Mutations in a minibinder against UPF0122 protein Dpep_1842

The target, UPF0122 protein Dpep_1842 from Dethiosulfovibrio: MDANKLDRRFYIAGLYDLYGPVLTEKQRRIYEMHDLQDLSLSEISDELGISRQGISDQLQRARDRLDELENLLGFFERSAAWDGVYADVLRLVDLERDRLPSDFISEIRAILSEVD

The starting minibinder: PSRSARLSTREERREYGKKIFRAAVKLHALQIRYLKRIGGDPEQIAEMEAQLALEQAVLAKLQ

A model of the two together, with the target as the first chain:
């Protein structure tokens, strides 16, 4: 596996950790057998009774769906940067304290505390 | 090290990501409420509400 495909595989695994429940049960099982358990397309085909091309098609659909969700939502990138986001939000609340309503400040602090 | 760096299992990383996702969705909803309160641009608010609905639908599936 060349370096670009290895980087892509690790990236997709990160998306799978977050978005995996939105895939079909079959897609999750095939992805886990292939990418997490390192079974070959032939081994998965034998286990599930699905052609090698059918397994390859389901893997591609799963990866495409994960990409689509991240393009729409961006939550994987934001979760990876969360410490910076958290600090920036607290800094802005401090700077804008006199301009923000107190109820919004209280709600922001409560939301951030749910992650800590 | 960051909290995400200390997580050792796939399930722990997934649960932490879900917490962040929920917080981000709540912060997005709060931002919309603030913009409405100060008379923000209705077209911008409508676009943000459509995005929030998508985020909420995805979050519901992560249960």
């Amino acid at each position: 596996m060349d370096a670009n495909k290895l980087d892509r595989r690790f990236y997709i695994a990160g998306l799978y950790d977050l978005y995996g429940p939105v895939l079909t049960e079959k897609q999750r099982r095939i992805y886990e057998m292939h990418d997490l358990q390192d079974l070959s397309l032939s081994e998965i085909s034998d286990e599930l009774g699905i052609s090698r091309q059918g397994i390859s098609d389901q893997l591609q659909r799963a990866r495409d769906r994960l990409d689509e969700l991240e393009n729409l939502l961006g939550f994987f990138e934001r979760s990876a940067a969360w410490d910076g986001v958290y600090a920036d939000v607290l800094r802005l609340v401090d700077l804008e304290r006199d301009r923000l309503p107190s109820d919004f400040i209280s709600e922001i602090r409560a939301i951030l505390s749910e992650v800590d | 090290p960051s909290r995400s760096a200390r997580l050792s299992t796939r399930e722990e990383r997934r649960e932490y990501g879900k917490k962040i996702f929920r917080a981000a969705v709540k912060l997005h909803a709060l931002q919309i409420r603030y913009l409405k309160r100060i008379g923000g641009d209705p077209e911008q608010i409508a676009e943000m509400e459509a995005q929030l609905a998508l985020e909420q639908a995805v979050l519901a599936k992560l249960q």

The site is mostly helical. The binder's first helix runs from target Asp17, past Phe75 and Trp82, to a hydrophobic stretch around Phe104, Ile108 and Ile111 that is edged with acidic residues. Its second helix lies against target Leu72 and Leu73 and ends near Tyr19, Pro21 and Val22. All structures and binding effects here are computed predictions, and none has been measured.

1. The first variant puts isoleucine in place of binder Ala24, which rests against target Phe75. Predicted affinity is higher than for the starting design, and this becomes the baseline. Ile24 keeps Phe75 and also reaches target Arg78 and Trp82, so the larger hydrophobic side chain probably fills space that a methyl group leaves empty.

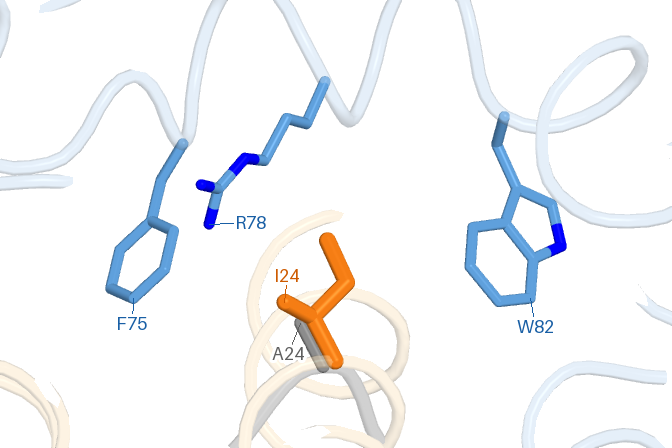
Isoleucine (orange) in place of Ala24 (gray), with target Phe75, Arg78 and Trp82 in blue. Here and below, any dashes link polar atoms that lie close in one sampled model; the description keeps to bonds found in a majority of the models.

2. Glycine replaces Ala23, which touches target Trp82, and tyrosine replaces Leu30, which lies on target Phe104, Glu107 and Ile108. The pair is predicted to diminish binding greatly and is dropped. The binder can no longer be placed reliably, so there are no new contacts to interpret. Glycine may loosen the helix, or tyrosine may be too bulky.

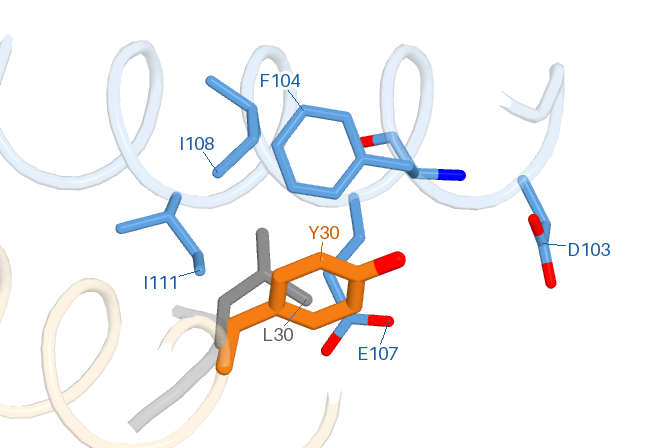
Tyrosine in place of Leu30, with target Phe104, Glu107, Ile108 and Ile111.

3. Glutamine goes in place of Arg3, which has no stable contact with the target. Predicted affinity is about the same, and the baseline stands. Gln3 finds no partner either, although farther along the binder Glu55 picks up target Leu73.

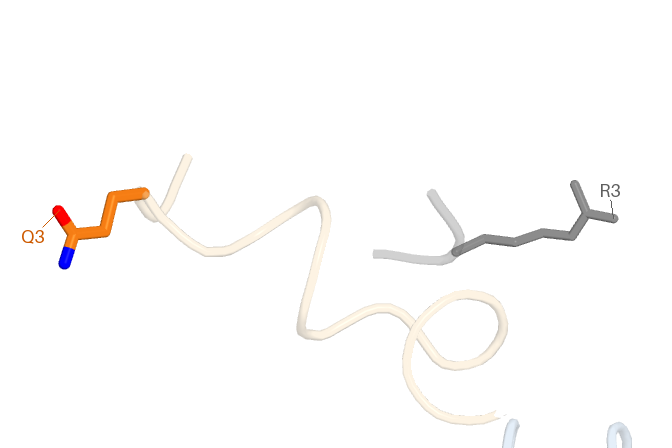
Glutamine in place of Arg3, with the old binder overlaid on the new pose and no target residue nearby.

4. Arginine takes the place of Lys19, which only grazes target Glu114 and Val115. Predicted binding hardly moves, so lysine stays. Arginine brushes the same residues, as one might expect of a swap that preserves charge at the rim of the site.

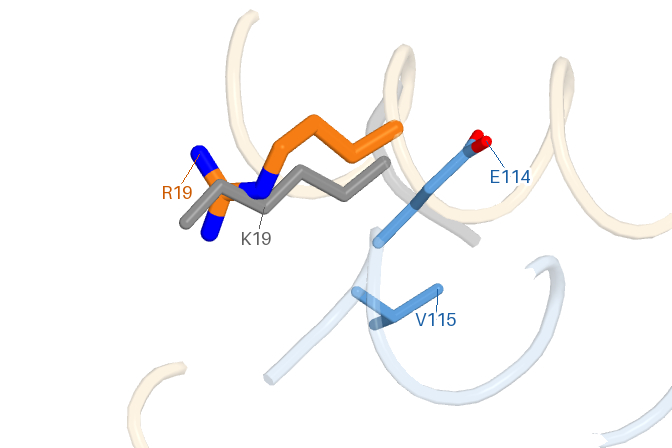
Arginine in place of Lys19, beside target Glu114 and Val115.

5. This variant has glutamine in place of Leu27, which sits against target Ile108 and Ile111. Predicted affinity is far lower, and leucine is retained. Gln27 still meets Ile108 but loses Ile111. The likely cost is poorer packing, together with the burial of a polar amide among side chains that offer it no hydrogen bonds.

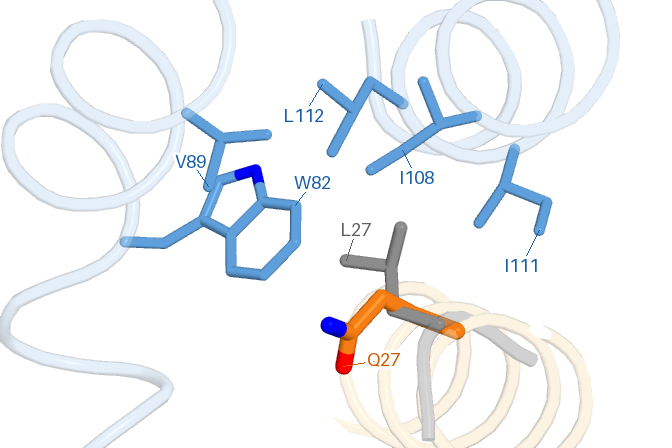
Glutamine in place of Leu27, among target Trp82, Val89, Ile108, Ile111 and Leu112.

6. Arginine replaces Tyr16, a neighbour of target Val115, and glutamate replaces Arg37, which lies on target Pro101 and Phe104 and pairs with Asp103. Together they leave predicted affinity essentially unchanged, and neither is kept. Arg16 forms a salt bridge with target Asp116, while Glu37 has no lasting contact. Binder Arg14 gains a hydrogen bond to the backbone of target Asp17 and binder Ile20 reaches Val115, but binder Ala23 and Tyr34 lose Trp82 and Pro101, respectively. The gains and losses may cancel.

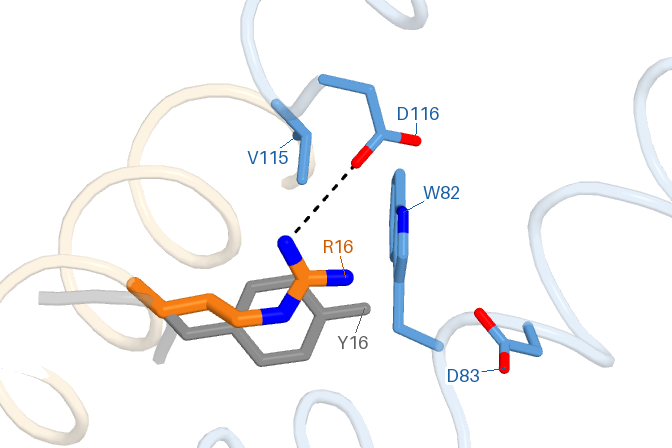
Arginine in place of Tyr16, with target Trp82, Asp83, Val115 and Asp116.

7. Lysine goes in place of Tyr16, next to target Val115, and aspartate in place of Tyr34, whose ring covers target Leu100, Pro101 and Phe104. Predicted affinity falls sharply, so both tyrosines remain. Lys16 only skims Val115 and Asp116, and Asp34 holds just Phe104. Binder Arg37 also loses Pro101, while Ile20 gains Val115. Since position 16 accepts a positive charge in variant 6, the likelier cause is a short carboxylate replacing a ring on a hydrophobic patch, though neither mutation is tested alone.

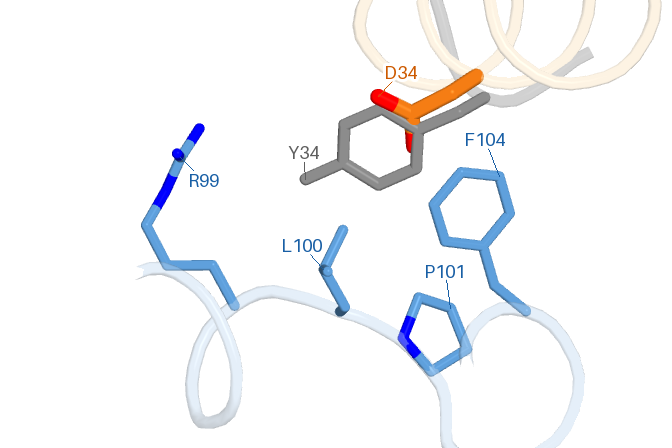
Aspartate in place of Tyr34, with target Arg99, Leu100, Pro101 and Phe104.

8. Leucine replaces Arg37, the residue that contacts target Pro101 and Phe104 and bridges to Asp103. There is little change in predicted affinity, and the baseline holds. Leu37 makes only glancing contact with Pro101, which binder Tyr34 loses. The salt bridge seems dispensable, perhaps because water competes for it.

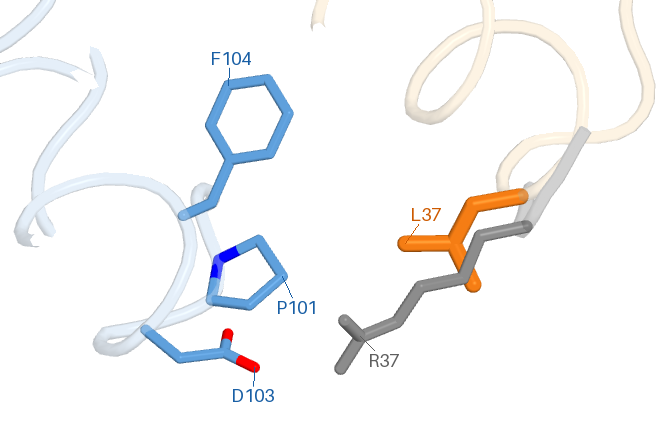
Leucine in place of Arg37, near target Pro101, Asp103 and Phe104.

9. Next comes tyrosine in place of Phe21, which leans on target Phe75. Predicted binding is level with the baseline, and the mutation is not adopted. Tyr21 keeps Phe75 and adds target Leu18, while binder Lys19 gains Val115 and binder Arg14 stops packing against Asp17. The hydroxyl appears to be tolerated without being useful.

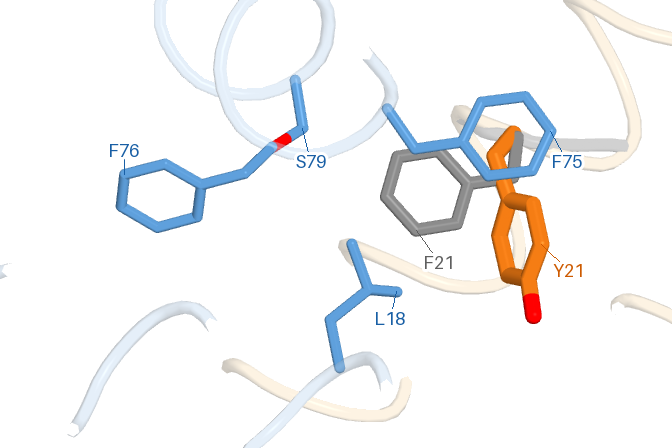
Tyrosine in place of Phe21, with target Leu18, Phe75, Phe76 and Ser79.

10. Alanine replaces Leu30, on target Phe104, Glu107 and Ile108, and valine replaces Leu62, on target Tyr19 and Pro21. The combination is predicted to boost binding, and both mutations enter the baseline. Ala30 only lightly touches its former partners and Ile111, while Val62 keeps Tyr19 and Pro21. These contacts do not explain the gain. Smaller side chains might let the helices seat more comfortably, but neither mutation can be credited separately.

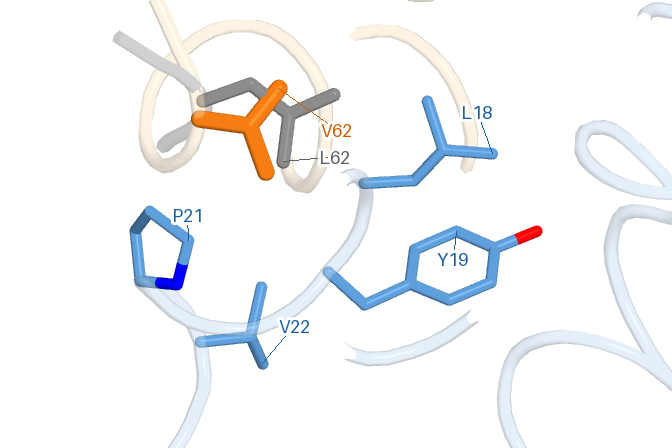
Valine in place of Leu62, with target Leu18, Tyr19, Pro21 and Val22.

11. Proline goes in place of Ala30, which skims target Phe104, Glu107, Ile108 and Ile111, and alanine in place of Lys61, which rests on target Val22. Predicted affinity is much lower, and the pair is discarded. Pro30 sits against Phe104, Glu107 and Ile108, whereas Ala61 scarcely reaches Pro21 and Val22. Proline lacks a backbone amide hydrogen and plausibly distorts the first helix, although the shortened residue 61 may contribute.

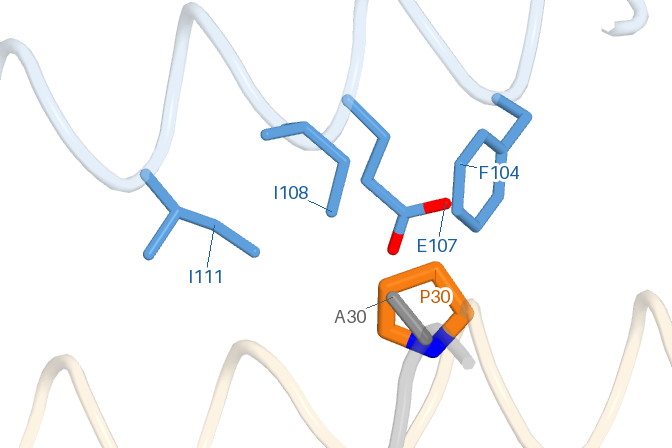
Proline in place of Ala30, facing target Phe104, Glu107, Ile108 and Ile111.

12. Threonine takes the place of Ser2, a loop residue with no regular target partner. The change is neutral for predicted binding and is left out. Thr2 also stays off the target, which presumably makes its extra methyl group irrelevant.

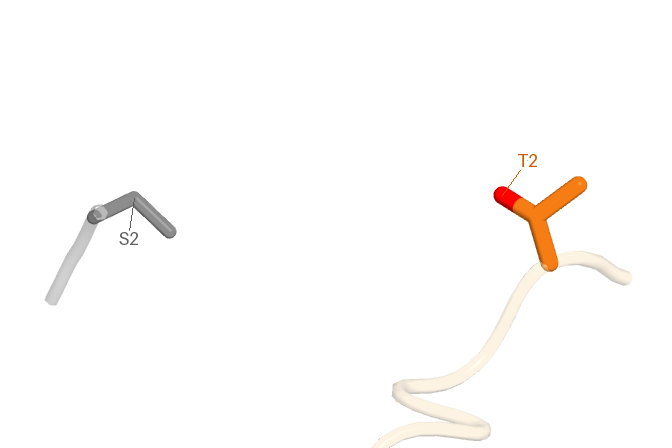
Threonine in place of Ser2, with the old binder overlaid on the new pose and no target residue in range.

13. Tyrosine replaces Ser4, which lies early in the first helix and does not consistently meet the target. Predicted affinity stays about where it was, so serine remains. The ring reaches target Phe76, Ser79 and Ala80, and binder Arg13 gains a salt bridge with Asp17. Why these additions bring no benefit is not evident from the contacts.

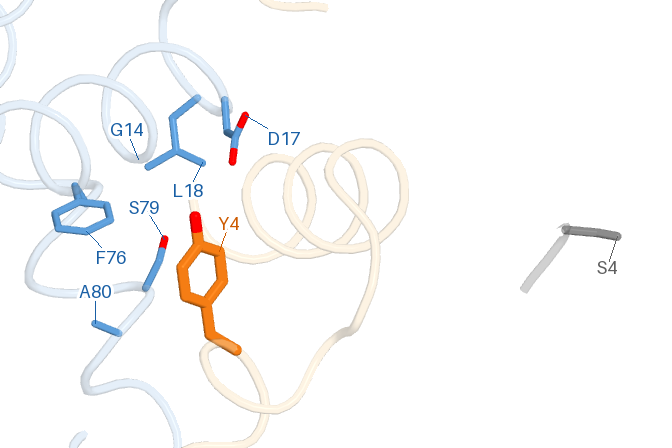
Tyrosine in place of Ser4, with the old binder overlaid on the new pose, near target Asp17, Phe76, Ser79 and Ala80.

14. This variant has valine in place of Phe21, whose ring contacts target Phe75. Predicted affinity is higher, and Val21 joins the baseline. Valine still touches Phe75, while binder Ile24 no longer does. With tyrosine no better than phenylalanine here, a reasonable inference is that a compact aliphatic group fits beside Phe75 more easily than either ring.

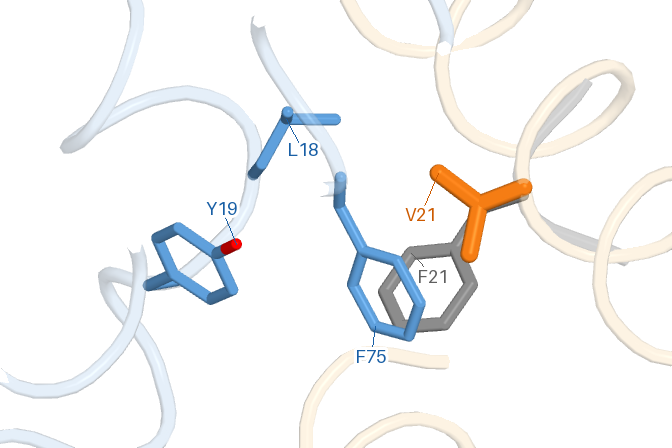
Valine in place of Phe21, with target Leu18, Tyr19 and Phe75.

15. Glutamine replaces Arg3, which has no steady partner, and phenylalanine replaces Val21, against target Phe75. This is predicted to diminish binding, so the baseline is unchanged. Gln3 remains unengaged, Phe21 touches target Leu18 and Phe75, and binder Ile24 regains Phe75. Given variants 3 and 14, the returning ring is the probable cause, despite its added contacts.

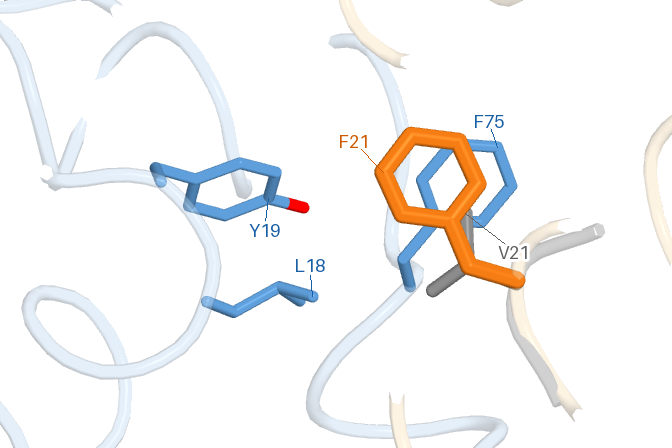
Phenylalanine in place of Val21, with target Leu18, Tyr19 and Phe75.

16. Glutamine in place of Arg3, still without a stable target contact, is now the sole mutation on the current baseline. Predicted affinity is much the same, and arginine stays. Gln3 merely brushes target Val115 and Asp116. This supports assigning the loss in variant 15 to Phe21.

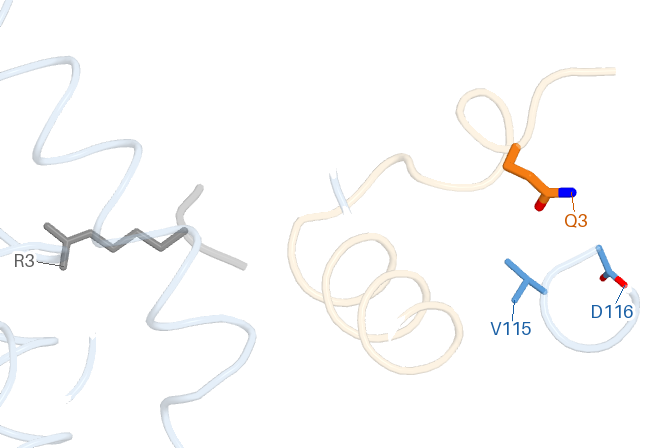
Glutamine in place of Arg3, with the old binder overlaid on the new pose, near target Val115 and Asp116.

17. Methionine goes in place of Lys61, which lies along target Val22. No appreciable shift in binding is predicted, and lysine is kept. Met61 makes the same contact, suggesting that Val22 needs only the nonpolar stem of lysine, regardless of its charge.

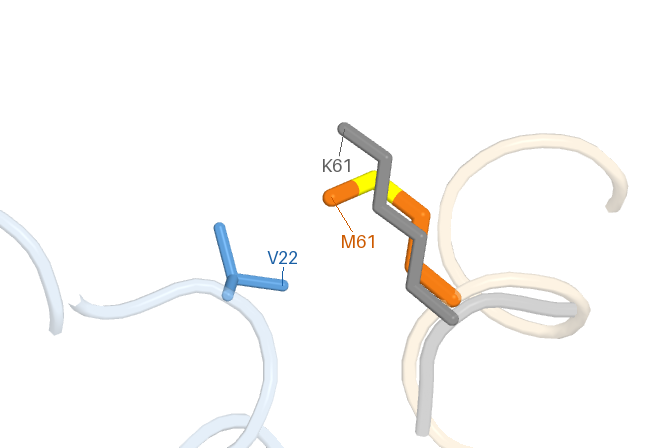
Methionine in place of Lys61, beside target Val22.

18. Arginine replaces Gln51, which hydrogen bonds to the backbone of target Leu72. Predicted affinity is comparable to the baseline, so glutamine remains. Arg51 bonds to the backbones of both Leu72 and Leu73, but brings its positive charge close to target Arg78. Repulsion may offset the extra bonding.

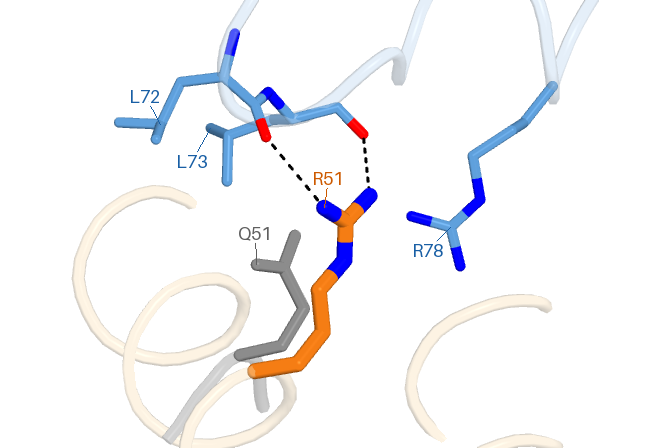
Arginine in place of Gln51, with target Leu72, Leu73 and Arg78.

The best design overall is variant 14, carrying Val21, Ile24, Ala30 and Val62: PSRSARLSTREERREYGKKIVRAIVKLHAAQIRYLKRIGGDPEQIAEMEAQLALEQAVLAKVQ

Its predicted affinity is far higher than that of the starting design, and its interface is modelled with confidence.

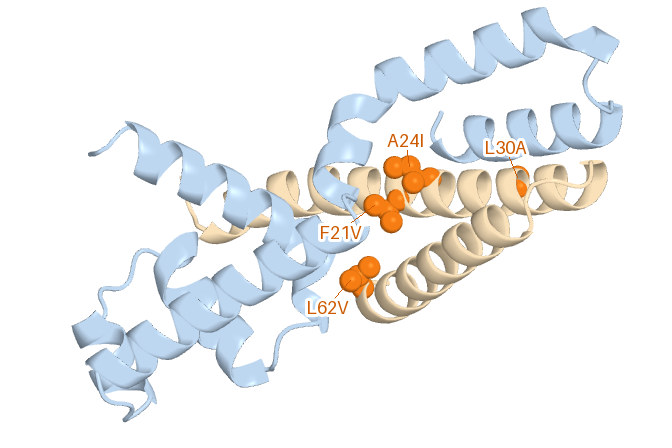
The final complex, with the target in pale blue, the binder in pale orange and the side chains that differ from the start as orange spheres.

Against this target, the predictions favor a hydrophobic helical face with carefully sized side chains. On the binder's first helix, that means a compact valine at 21 against target Phe75, isoleucine at 24 reaching Arg78 and Trp82, and leucine at 27 among Trp82, Ile108 and Ile111. They probably also favor an aromatic ring at 34 over Leu100, Pro101 and Phe104. Alanine at 30 and valine at 62 are favored as a pair.

On the second helix, binder Leu54, Val58 and Val62 cover the target surface from Leu72 and Leu73 to Tyr19 and Pro21. Binder Arg10, Lys26, Arg33 and Glu55 form salt bridges with target Asp17, Glu114, Glu107 and Arg78, respectively, although no variant tests their worth. Binder positions 2 to 4, 19, 37, 51 and 61 each accept a substitution without predicted gain.

The predictions argue against a polar residue at 27 and an aromatic ring at 21. Less directly, because these come from paired mutations, they also disfavor aspartate at 34, glycine at 23, and tyrosine or proline at 30. Extra contacts alone are a poor guide to predicted affinity, and the fit of the hydrophobic face appears to matter more.